The surface this nanobody covers has three parts: a helical stretch, a run of loop, and the edge of a beta strand. It offers hydrophobic side chains, exposed backbone and a few charges, and it belongs to an antibiotic biosynthesis monooxygenase from Actinomycetes.

Here is the target, possibly one domain of the protein: MALNNGTLIHLVAREGKQDEVAAILGEALGSVARDPQTATWYAYRITNTEFGIFGSSESKVPLGQDGHRVLTRLSDDLLAHAPSVQSFDVLASKV

And here is the starting nanobody: QVQLVETGGGLVQPGGSLRLSCTASGFSIEDYMMNWVRQAPGKGLEWLSGIFVFIDVPYYVDSVKGRFTISRDNAKNTLYLQMNSLQPDDTAVYFCARSNENINWSSLNFPYWGQGTQVTVSS

Structure prediction before any mutation:
């Protein structure tokens, strides 16, 4: 499996909203699992209020709309500010 | 050539409304996060709002939440900011700006900016 593209998303929950953000991220796998463009996808907690998403694909097209779909549930009311997003080319991978 | 042109500024009384437009050329507005930023007299730049790439999820700074609404019309390649309940401290030059594929919310280092449009709120 040759991964080509990846996306790293950083999320900061508003104080008092962090458990709701965690729950939304934990629930998101179902739709992501049905996305043929997404080869790997992790949602993770970094600190009490900081979270991340790492995703990758085998195509030259980054995660696409389905890989970002969870963000429709991570509203302005839950996050302290807009998400930060970094796109990258995958140079090497190990499963 | 990437260009962003803001229109819709002007003089308005406190409590009034304005809608700003930002017409883009040289790229499709739906492919990038688009942002509104303002600069009040004698102040630094303040990010106000952005609309996320592909999925149209809006984000706002707390001071404008509930009063301002960001939107876009992909057919017209135009970004909008509807501003309601305007107050004198909303007086500023308003810019639209385009992110690149990397979005760093904590930095206002956008690669492309419009020229700005003046909004003045005064009785």
């Amino acid at each position: 499996m040759a991964l080509n593209n990846g996306t790293l998303i950083h999320l900061v929950a508003r104080e008092g909203k962090q458990d709701e953000v965690a729950a939304i991220l934990g629930e998101a796998l179902g739709s992501v699992a049905r996305d043929p463009q997404t080869a790997t996808w992790y949602a993770y907690r970094i600190t009490n209020t900081e979270f991340g998403i790492f995703g990758s694909s085998e195509s030259k097209v980054p995660l696409g709309q389905d890989g970002h779909r969870v963000l429709t549930r991570l509203s302005d009311d839950l996050l302290a500010h807009a998400p930060s997003v970094q796109s990258f080319d995958v140079l090497a991978s190990k499963v | 050539q990437v260009q962003l042109v803001e229109t819709g500024g002007g003089l308005v009384q406190p409590g009034g409304s304005l809608r700003l437009s930002c017409t883009a050329s040289g790229f499709s507005i739906e492919d990038y996060m688009m942002n509104w930023v303002r600069q009040a007299p004698g102040k630094g730049l303040e990010w106000l709002s952005g609309i996320f790439v592909f999925i149209d999820v809006p984000y706002y700074v707390d001071s404008v939440k509930g009063r301002f609404t960001i939107s876009r019309d992909n057919a017209k390649n135009t970004l909008y900011l509807q501003m309601n309940s305007l107050q004198p401290d909303d007086t500023a030059v308003y810019f639209c700006a385009r992110s690149n594929e990397n979005i760093n919310w904590s930095s206002l280092n956008f690669p492309y900016w419009g020229q700005g449009t003046q909004v003045t709120v005064s009785s």

Every structure and outcome we discuss is a model's prediction, untested at the bench. Numbering runs sequentially along each chain and follows no antibody scheme.

At the start, the binder's CDR2 lies across the helical stretch and loop, its CDR3 runs beside the strand, and its framework meets the charged residues. Each step makes replacements in the parent sequence, meaning the best binder so far.

## Step 1: positions 52 and 105

We change F to L at position 52 and W to Y at position 105, which is predicted to weaken binding. In the parent, F52 rests against target H68, L71, P83 and V85, and W105 against target H81 and A82. The variant cannot be placed reliably. Smaller side chains may cover these surfaces less well, but we cannot separate their effects.

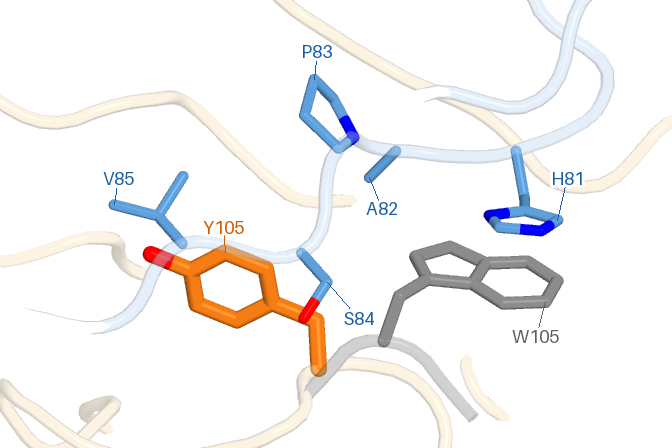
W to Y at position 105, with the old side chain gray, the new one orange, and target H81 through V85 blue. Dashes in these pictures mark polar contacts in a single prediction; some don't hold up in repeat predictions, and the text doesn't count them.

## Step 2: positions 58, 101 and 102

With P to R at position 58, E to I at position 101 and N to G at position 102, the modelled interface improves. I101 packs against target Q86, where the glutamate only grazed the strand. G102 gives up the asparagine's packing on Q86 and its hydrogen bond to the target's S87 backbone, while R58, like the proline, hardly reaches target D76. The contacts show losses as well as a gain and do not clearly explain the result. All three replacements are carried forward.

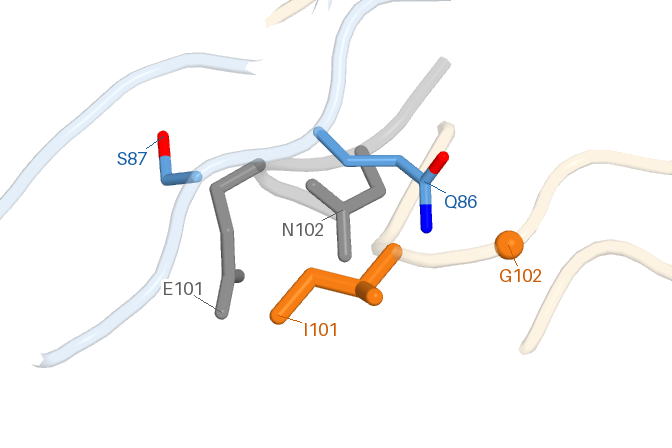
E to I at position 101 and N to G at position 102, overlaid beside target Q86 and S87.

## Step 3: positions 54 and 101

Next come F to Y at position 54 and I to E at position 101, together expected to enhance affinity. The tyrosine packs against target Q65 and H68 and hydrogen bonds to H68, plausibly through its added hydroxyl. The returning glutamate now lies along target V85, Q86 and S87, bonding to the backbone and side chain of S87. Either replacement could be responsible, and both enter the parent sequence.

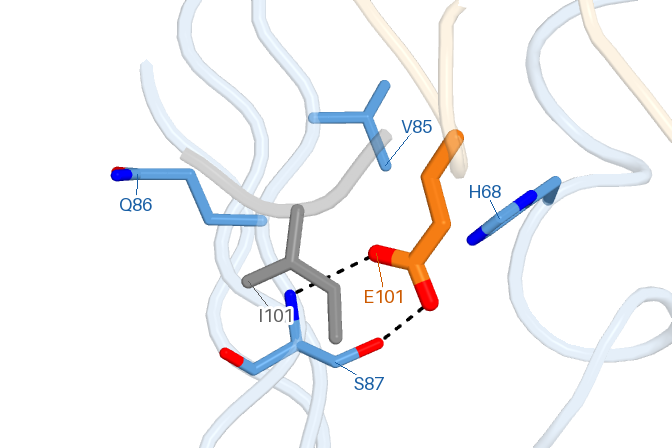
I to E at position 101, overlaid near target V85, Q86 and S87.

## Step 4: positions 54 and 101

Changing Y to F at position 54 and E to D at position 101 is predicted to impair binding. F54 keeps the packing but loses the hydrogen bond to target H68. The shorter D101 still bonds to the target's S87 backbone, but no longer bonds to that side chain or packs against V85. A hydroxyl, a little reach, or both seem to matter, and the parent stands.

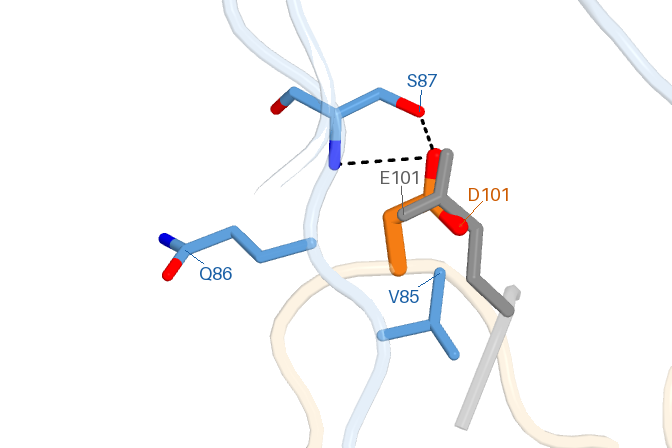
E to D at position 101, overlaid beside target V85, Q86 and S87.

## Step 5: positions 33, 58 and 105

After M to Y at position 33, R to H at position 58 and W to R at position 105, the modelled interface deteriorates. Binder positions 33 and 58 stay at the margin. In this parent, W105 packs and hydrogen bonds with target H81 and A82, whereas arginine keeps only the packing on H81. The binder's E101 also loses its bonds to target S87. Losing the broad indole ring is a plausible cause, though it is not isolated. We keep the parent.

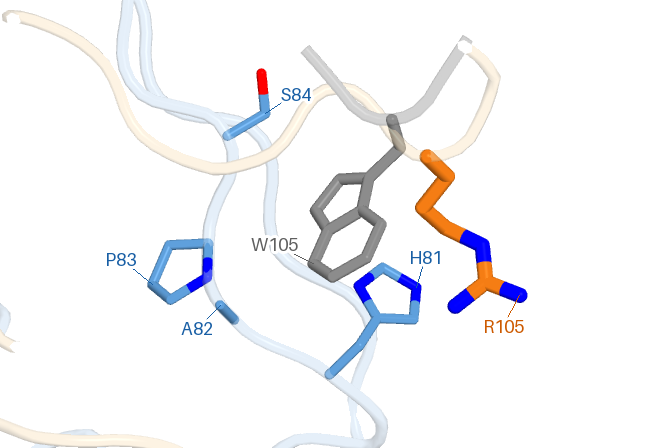
W to R at position 105, beside target H81 through S84.

## Step 6: positions 33 and 102

Pairing M to Y at position 33 with G to N at position 102 is predicted to strengthen binding. N102 again packs against target Q86 and bonds to the S87 backbone, while the binder's E101 gives up its bonds there. Binder I103 gains a backbone-to-backbone hydrogen bond with target V85, D31 a backbone bond to target Q65, and V57 packing against target L71.

Since Y33 only brushes target A82, better pairing along the strand is the likelier explanation, though the tyrosine may contribute. This variant becomes the parent sequence.

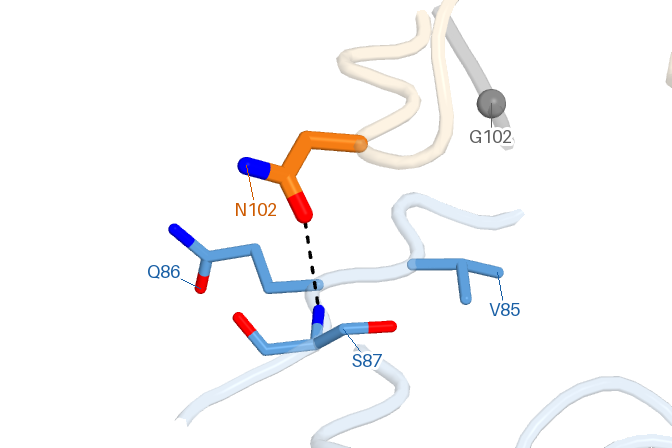
G to N at position 102, overlaid beside target V85, Q86 and S87.

## Step 7: positions 55, 57 and 59

Now take I to Y at position 55, V to Q at position 57 and Y to N at position 59. These are expected to reduce affinity sharply, and are dropped. The parent's I55 and V57 cover target L71 and T72, while its Y59 bonds to the target's L74 backbone and rests against D76, L79, A82 and P83. The variant has no dependable placement. More polar side chains probably suit this largely hydrophobic patch poorly.

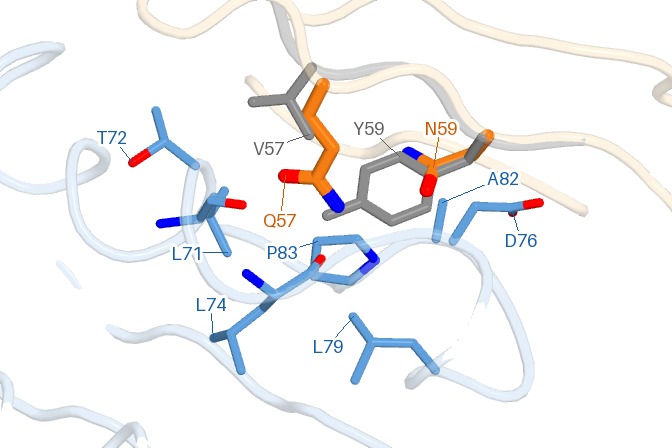
Y to N at position 59 and V to Q at position 57, overlaid on the parent's pose near target L71, T72, L74 and L79.

## Step 8: positions 31 and 103

D to T at position 31, together with I to T at position 103, is predicted to weaken binding. T31 loses the backbone hydrogen bond to target Q65. T103 retains the backbone pairing with target V85 and adds a hydrogen bond there, but loses the isoleucine's packing. New polar contacts apparently do not repay what is lost, so the parent stays.

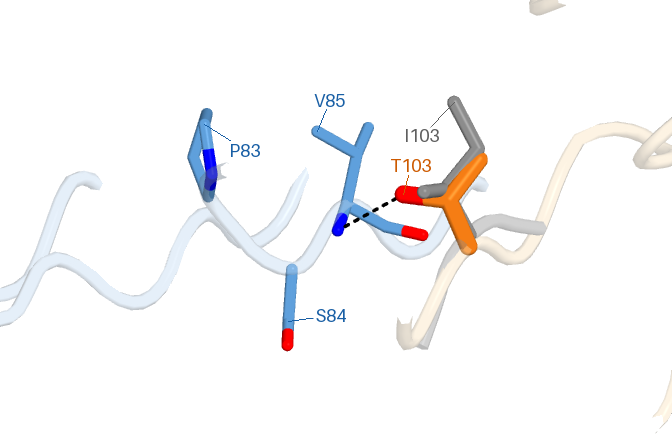
I to T at position 103, beside target P83, S84 and V85.

## Step 9: positions 54, 57 and 104

With Y to P at position 54, V to L at position 57 and N to H at position 104, the modelled interface deteriorates greatly. L57 keeps the valine's partners and H104 remains peripheral. Proline, however, loses the tyrosine's hold on target H68 and scarcely meets Q65, and the binder's F52 shifts from target L71 and P83 toward H68. That points to position 54, without proving it. Nothing is carried forward.

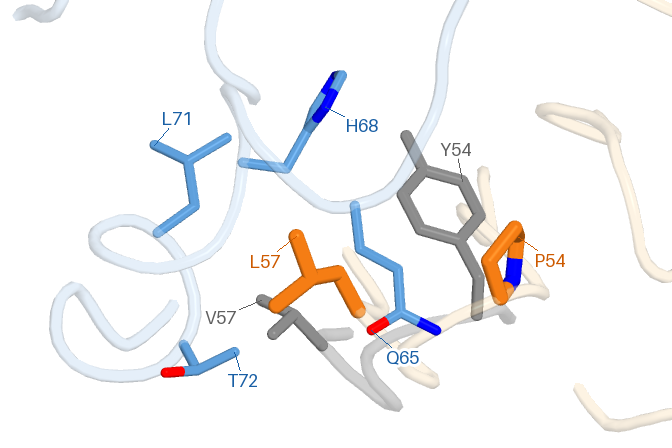
V to L at position 57 and Y to P at position 54, near target Q65, H68, L71 and T72.

## Step 10: positions 31 and 59

Changing D to Q at position 31 and Y to E at position 59 is predicted to impair binding severely. The model finds no convincing arrangement, so we reason from the parent, which we keep. Its D31 meets target Q65 through backbone, which glutamine also has. Glutamate at 59, though, removes a ring from target L79, A82 and P83, and may bring a repelling charge near target D76.

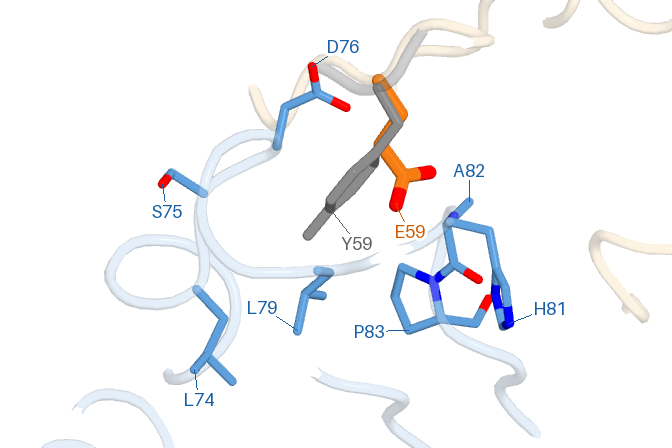
Y to E at position 59, overlaid on the parent's pose near target L74, D76, L79, A82 and P83.

## Step 11: positions 52 and 104

Here we make F to V at position 52 and N to H at position 104, which is expected to reduce affinity greatly. The parent's F52 reaches target L71, P83 and V85, whereas valine makes no lasting contact. Position 104 merely skims target S84 either way. Valine is probably too short to bridge helix and strand, although a cost from the histidine cannot be excluded. The parent is unchanged.

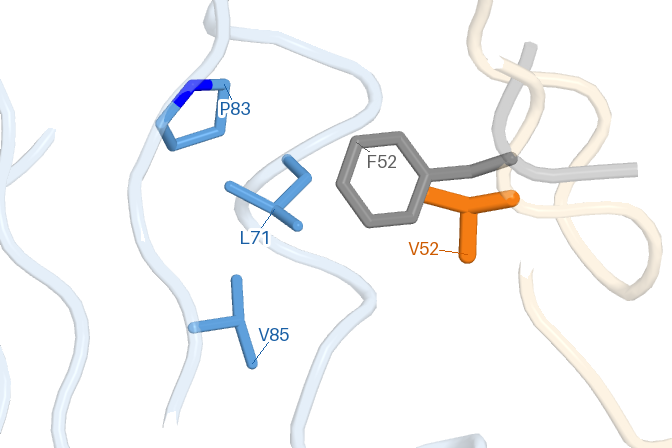
F to V at position 52, with target L71, P83 and V85.

## Step 12: positions 55, 59 and 105

The combination of I to H at position 55, Y to W at position 59 and W to N at position 105 is predicted to weaken binding markedly, and is set aside. In the parent, these positions cover target H68, L71 and T72, the loop around L79, and H81, respectively. No trustworthy complex emerges for the variant. Tryptophan is bulkier than tyrosine and lacks its hydroxyl, so aromatic character alone may not suffice at 59, but the other replacements could be equally responsible.

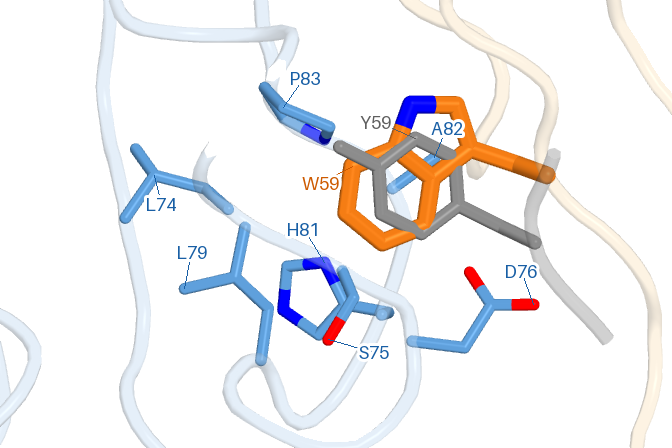
Y to W at position 59, near target L74, D76, L79, A82 and P83.

## Step 13: positions 54 and 101

When we change Y to A at position 54 and E to R at position 101, the modelled interface deteriorates. Alanine still packs against target Q65 and bonds to it through its backbone, but loses H68. Arginine only grazes target V85 and S87, where glutamate packed against S87. Thinner contact at either end of the site could explain this, and we stay with the parent.

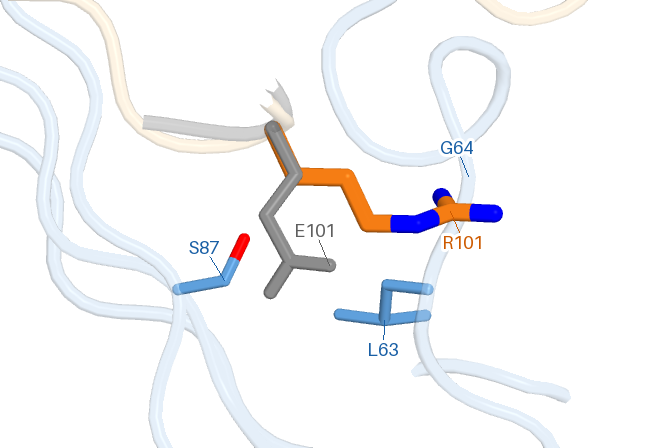
E to R at position 101, with target L63, G64 and S87.

## Step 14: positions 54, 55 and 59

Y to T at position 54, I to M at position 55 and Y to M at position 59 are together expected to reduce affinity drastically. The variant's position on the target is uncertain. In the parent, which remains, the tyrosines combine packing with hydrogen bonds to target H68 and the L74 backbone, and I55 rests on the helix. Flexible methionines and a small threonine presumably cannot reproduce that fit.

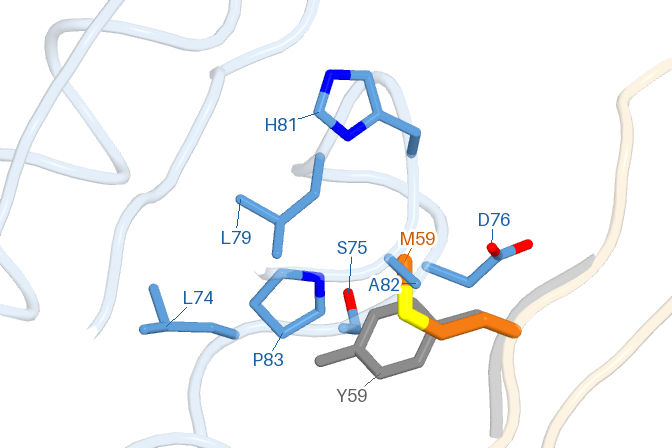
Y to M at position 59, overlaid on the parent's pose near target L74, D76, L79, A82 and P83.

## Step 15: positions 52 and 54

We try F to H at position 52 with Y to V at position 54, a pair predicted to impair binding heavily. No reliable geometry is available to inspect. Histidine would put a smaller, polar ring where F52 meets target L71, P83 and V85, and a valine side chain cannot make the tyrosine's hydrogen bond to target H68. Both may contribute, and neither is kept.

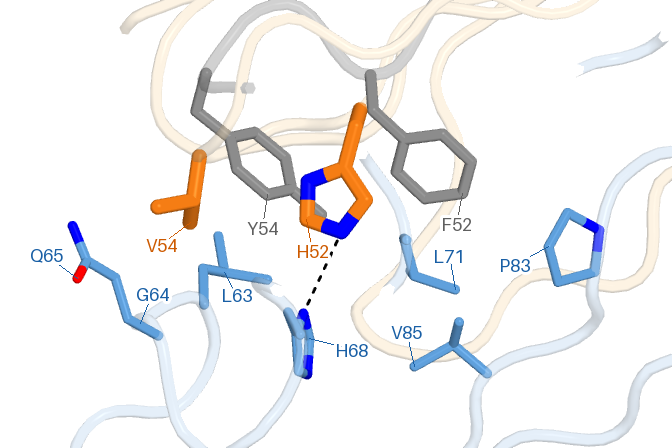
F to H at position 52 and Y to V at position 54, near target Q65, H68, L71, P83 and V85.

## Step 16: positions 54, 103 and 104

Following Y to G at position 54, I to G at position 103 and N to P at position 104, the modelled interface deteriorates severely. G54 loses target H68, and G103 loses its packing and backbone pairing with target V85. P104 makes only glancing contact. Backbone bonds depend on loop shape, which flexible glycine beside rigid proline may well disturb. The parent stands.

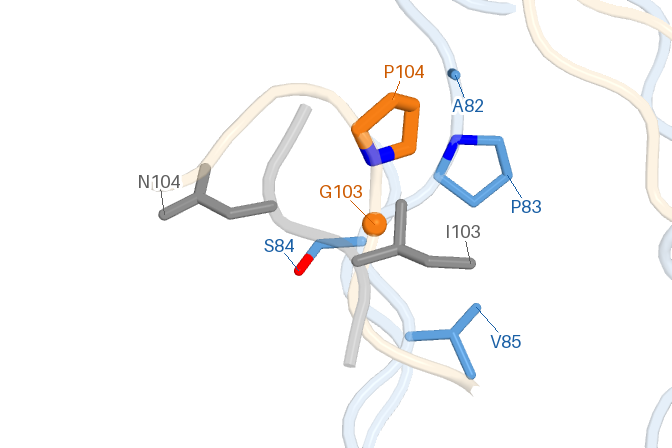
I to G at position 103 and N to P at position 104, beside target A82 through V85.

## Step 17: positions 52 and 103

Making F to Y at position 52 and I to L at position 103 is predicted to weaken binding greatly. Y52 leaves target L71, P83 and V85 and only brushes G64 and H68, perhaps because its hydroxyl is unwelcome in that hydrophobic cluster. L103 keeps the backbone bond to target V85 but loses the packing, and the binder's Y54 stops packing against target H68. Even conservative replacements can be costly, and these are dropped.

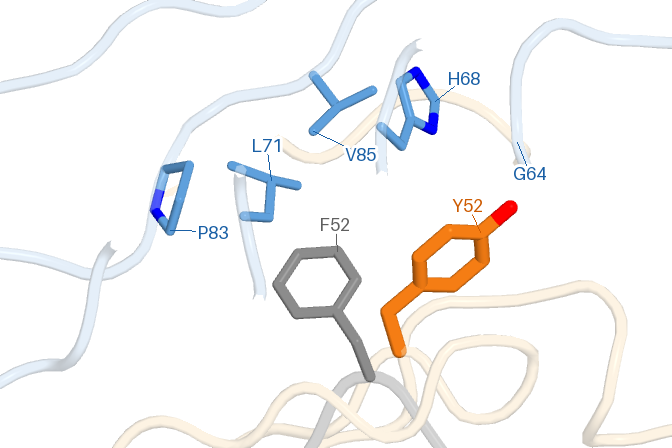
F to Y at position 52, with target G64, H68, L71, P83 and V85.

## Step 18: positions 57 and 59

V to F at position 57, with Y to V at position 59, is expected to reduce affinity steeply. The model cannot settle on a placement. Phenylalanine may crowd target L71 and T72, where the parent's valine fits, while valine at 59 lacks the reach and hydroxyl to span the target's loop and bond to L74. We retain the parent.

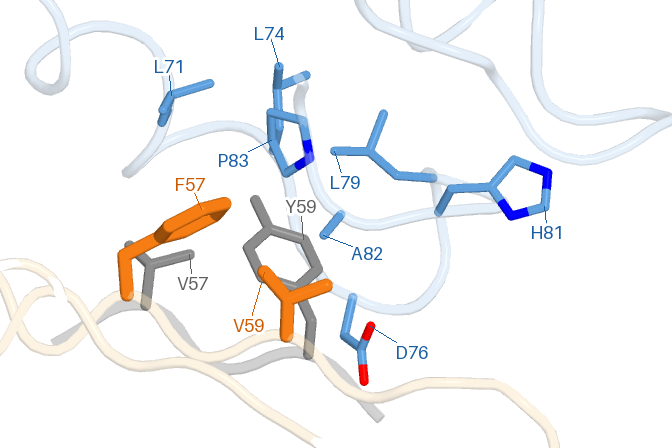
Y to V at position 59 and V to F at position 57, overlaid on the parent's pose near target L71, L74, D76, L79 and P83.

## What this surface asks for

The best design overall comes from step 6: QVQLVETGGGLVQPGGSLRLSCTASGFSIEDYYMNWVRQAPGKGLEWLSGIFVYIDVRYYVDSVKGRFTISRDNAKNTLYLQMNSLQPDDTAVYFCARSNENINWSSLNFPYWGQGTQVTVSS

It is predicted to bind far better than the start, with a confidently modelled interface. It carries M to Y at position 33, F to Y at position 54 and P to R at position 58, with positions 101 and 102 back at their starting residues. Of the three, only Y54 makes substantial contact, though no step tests it alone.

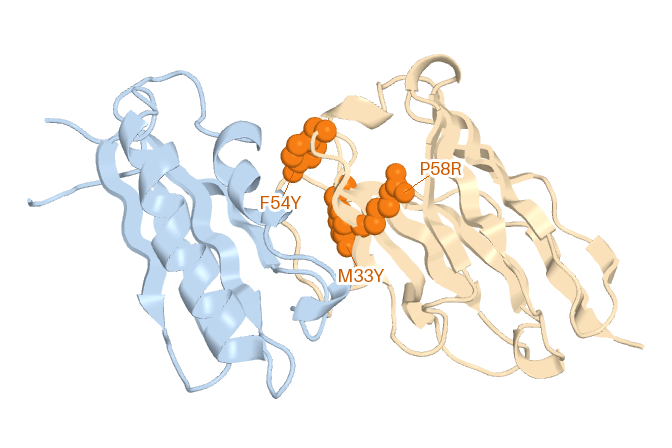
The whole final complex, with the target pale blue, the binder pale orange, and side chains that differ from the start as orange spheres.

The predictions favor an interface built on the binder's CDR2. Position 52 wants phenylalanine against target L71, P83 and V85. Positions 54 and 59 want tyrosines, which pack while bonding to target H68 and the L74 backbone, respectively. Between them, compact hydrophobic I55 and V57 cover the helix.

In CDR3, the predictions favor E101 and N102 along target Q86 and S87, I103 pairing and packing with target V85, and W105 over target H81. In CDR1, D31 adds a backbone bond to target Q65. The framework is never varied, but supplies W47 against target A82, a Y60 backbone bond to target D76, and salt bridges from D62 to target R14 and from K65 to target D76.

Because the replacements come in groups, the cautions are inferences. The predictions argue against shrinking position 52 or making it polar, giving up the tyrosine at 54 or 59 or the tryptophan at 105, and disturbing the packing and backbone pairing that hold CDR3 against the target's strand.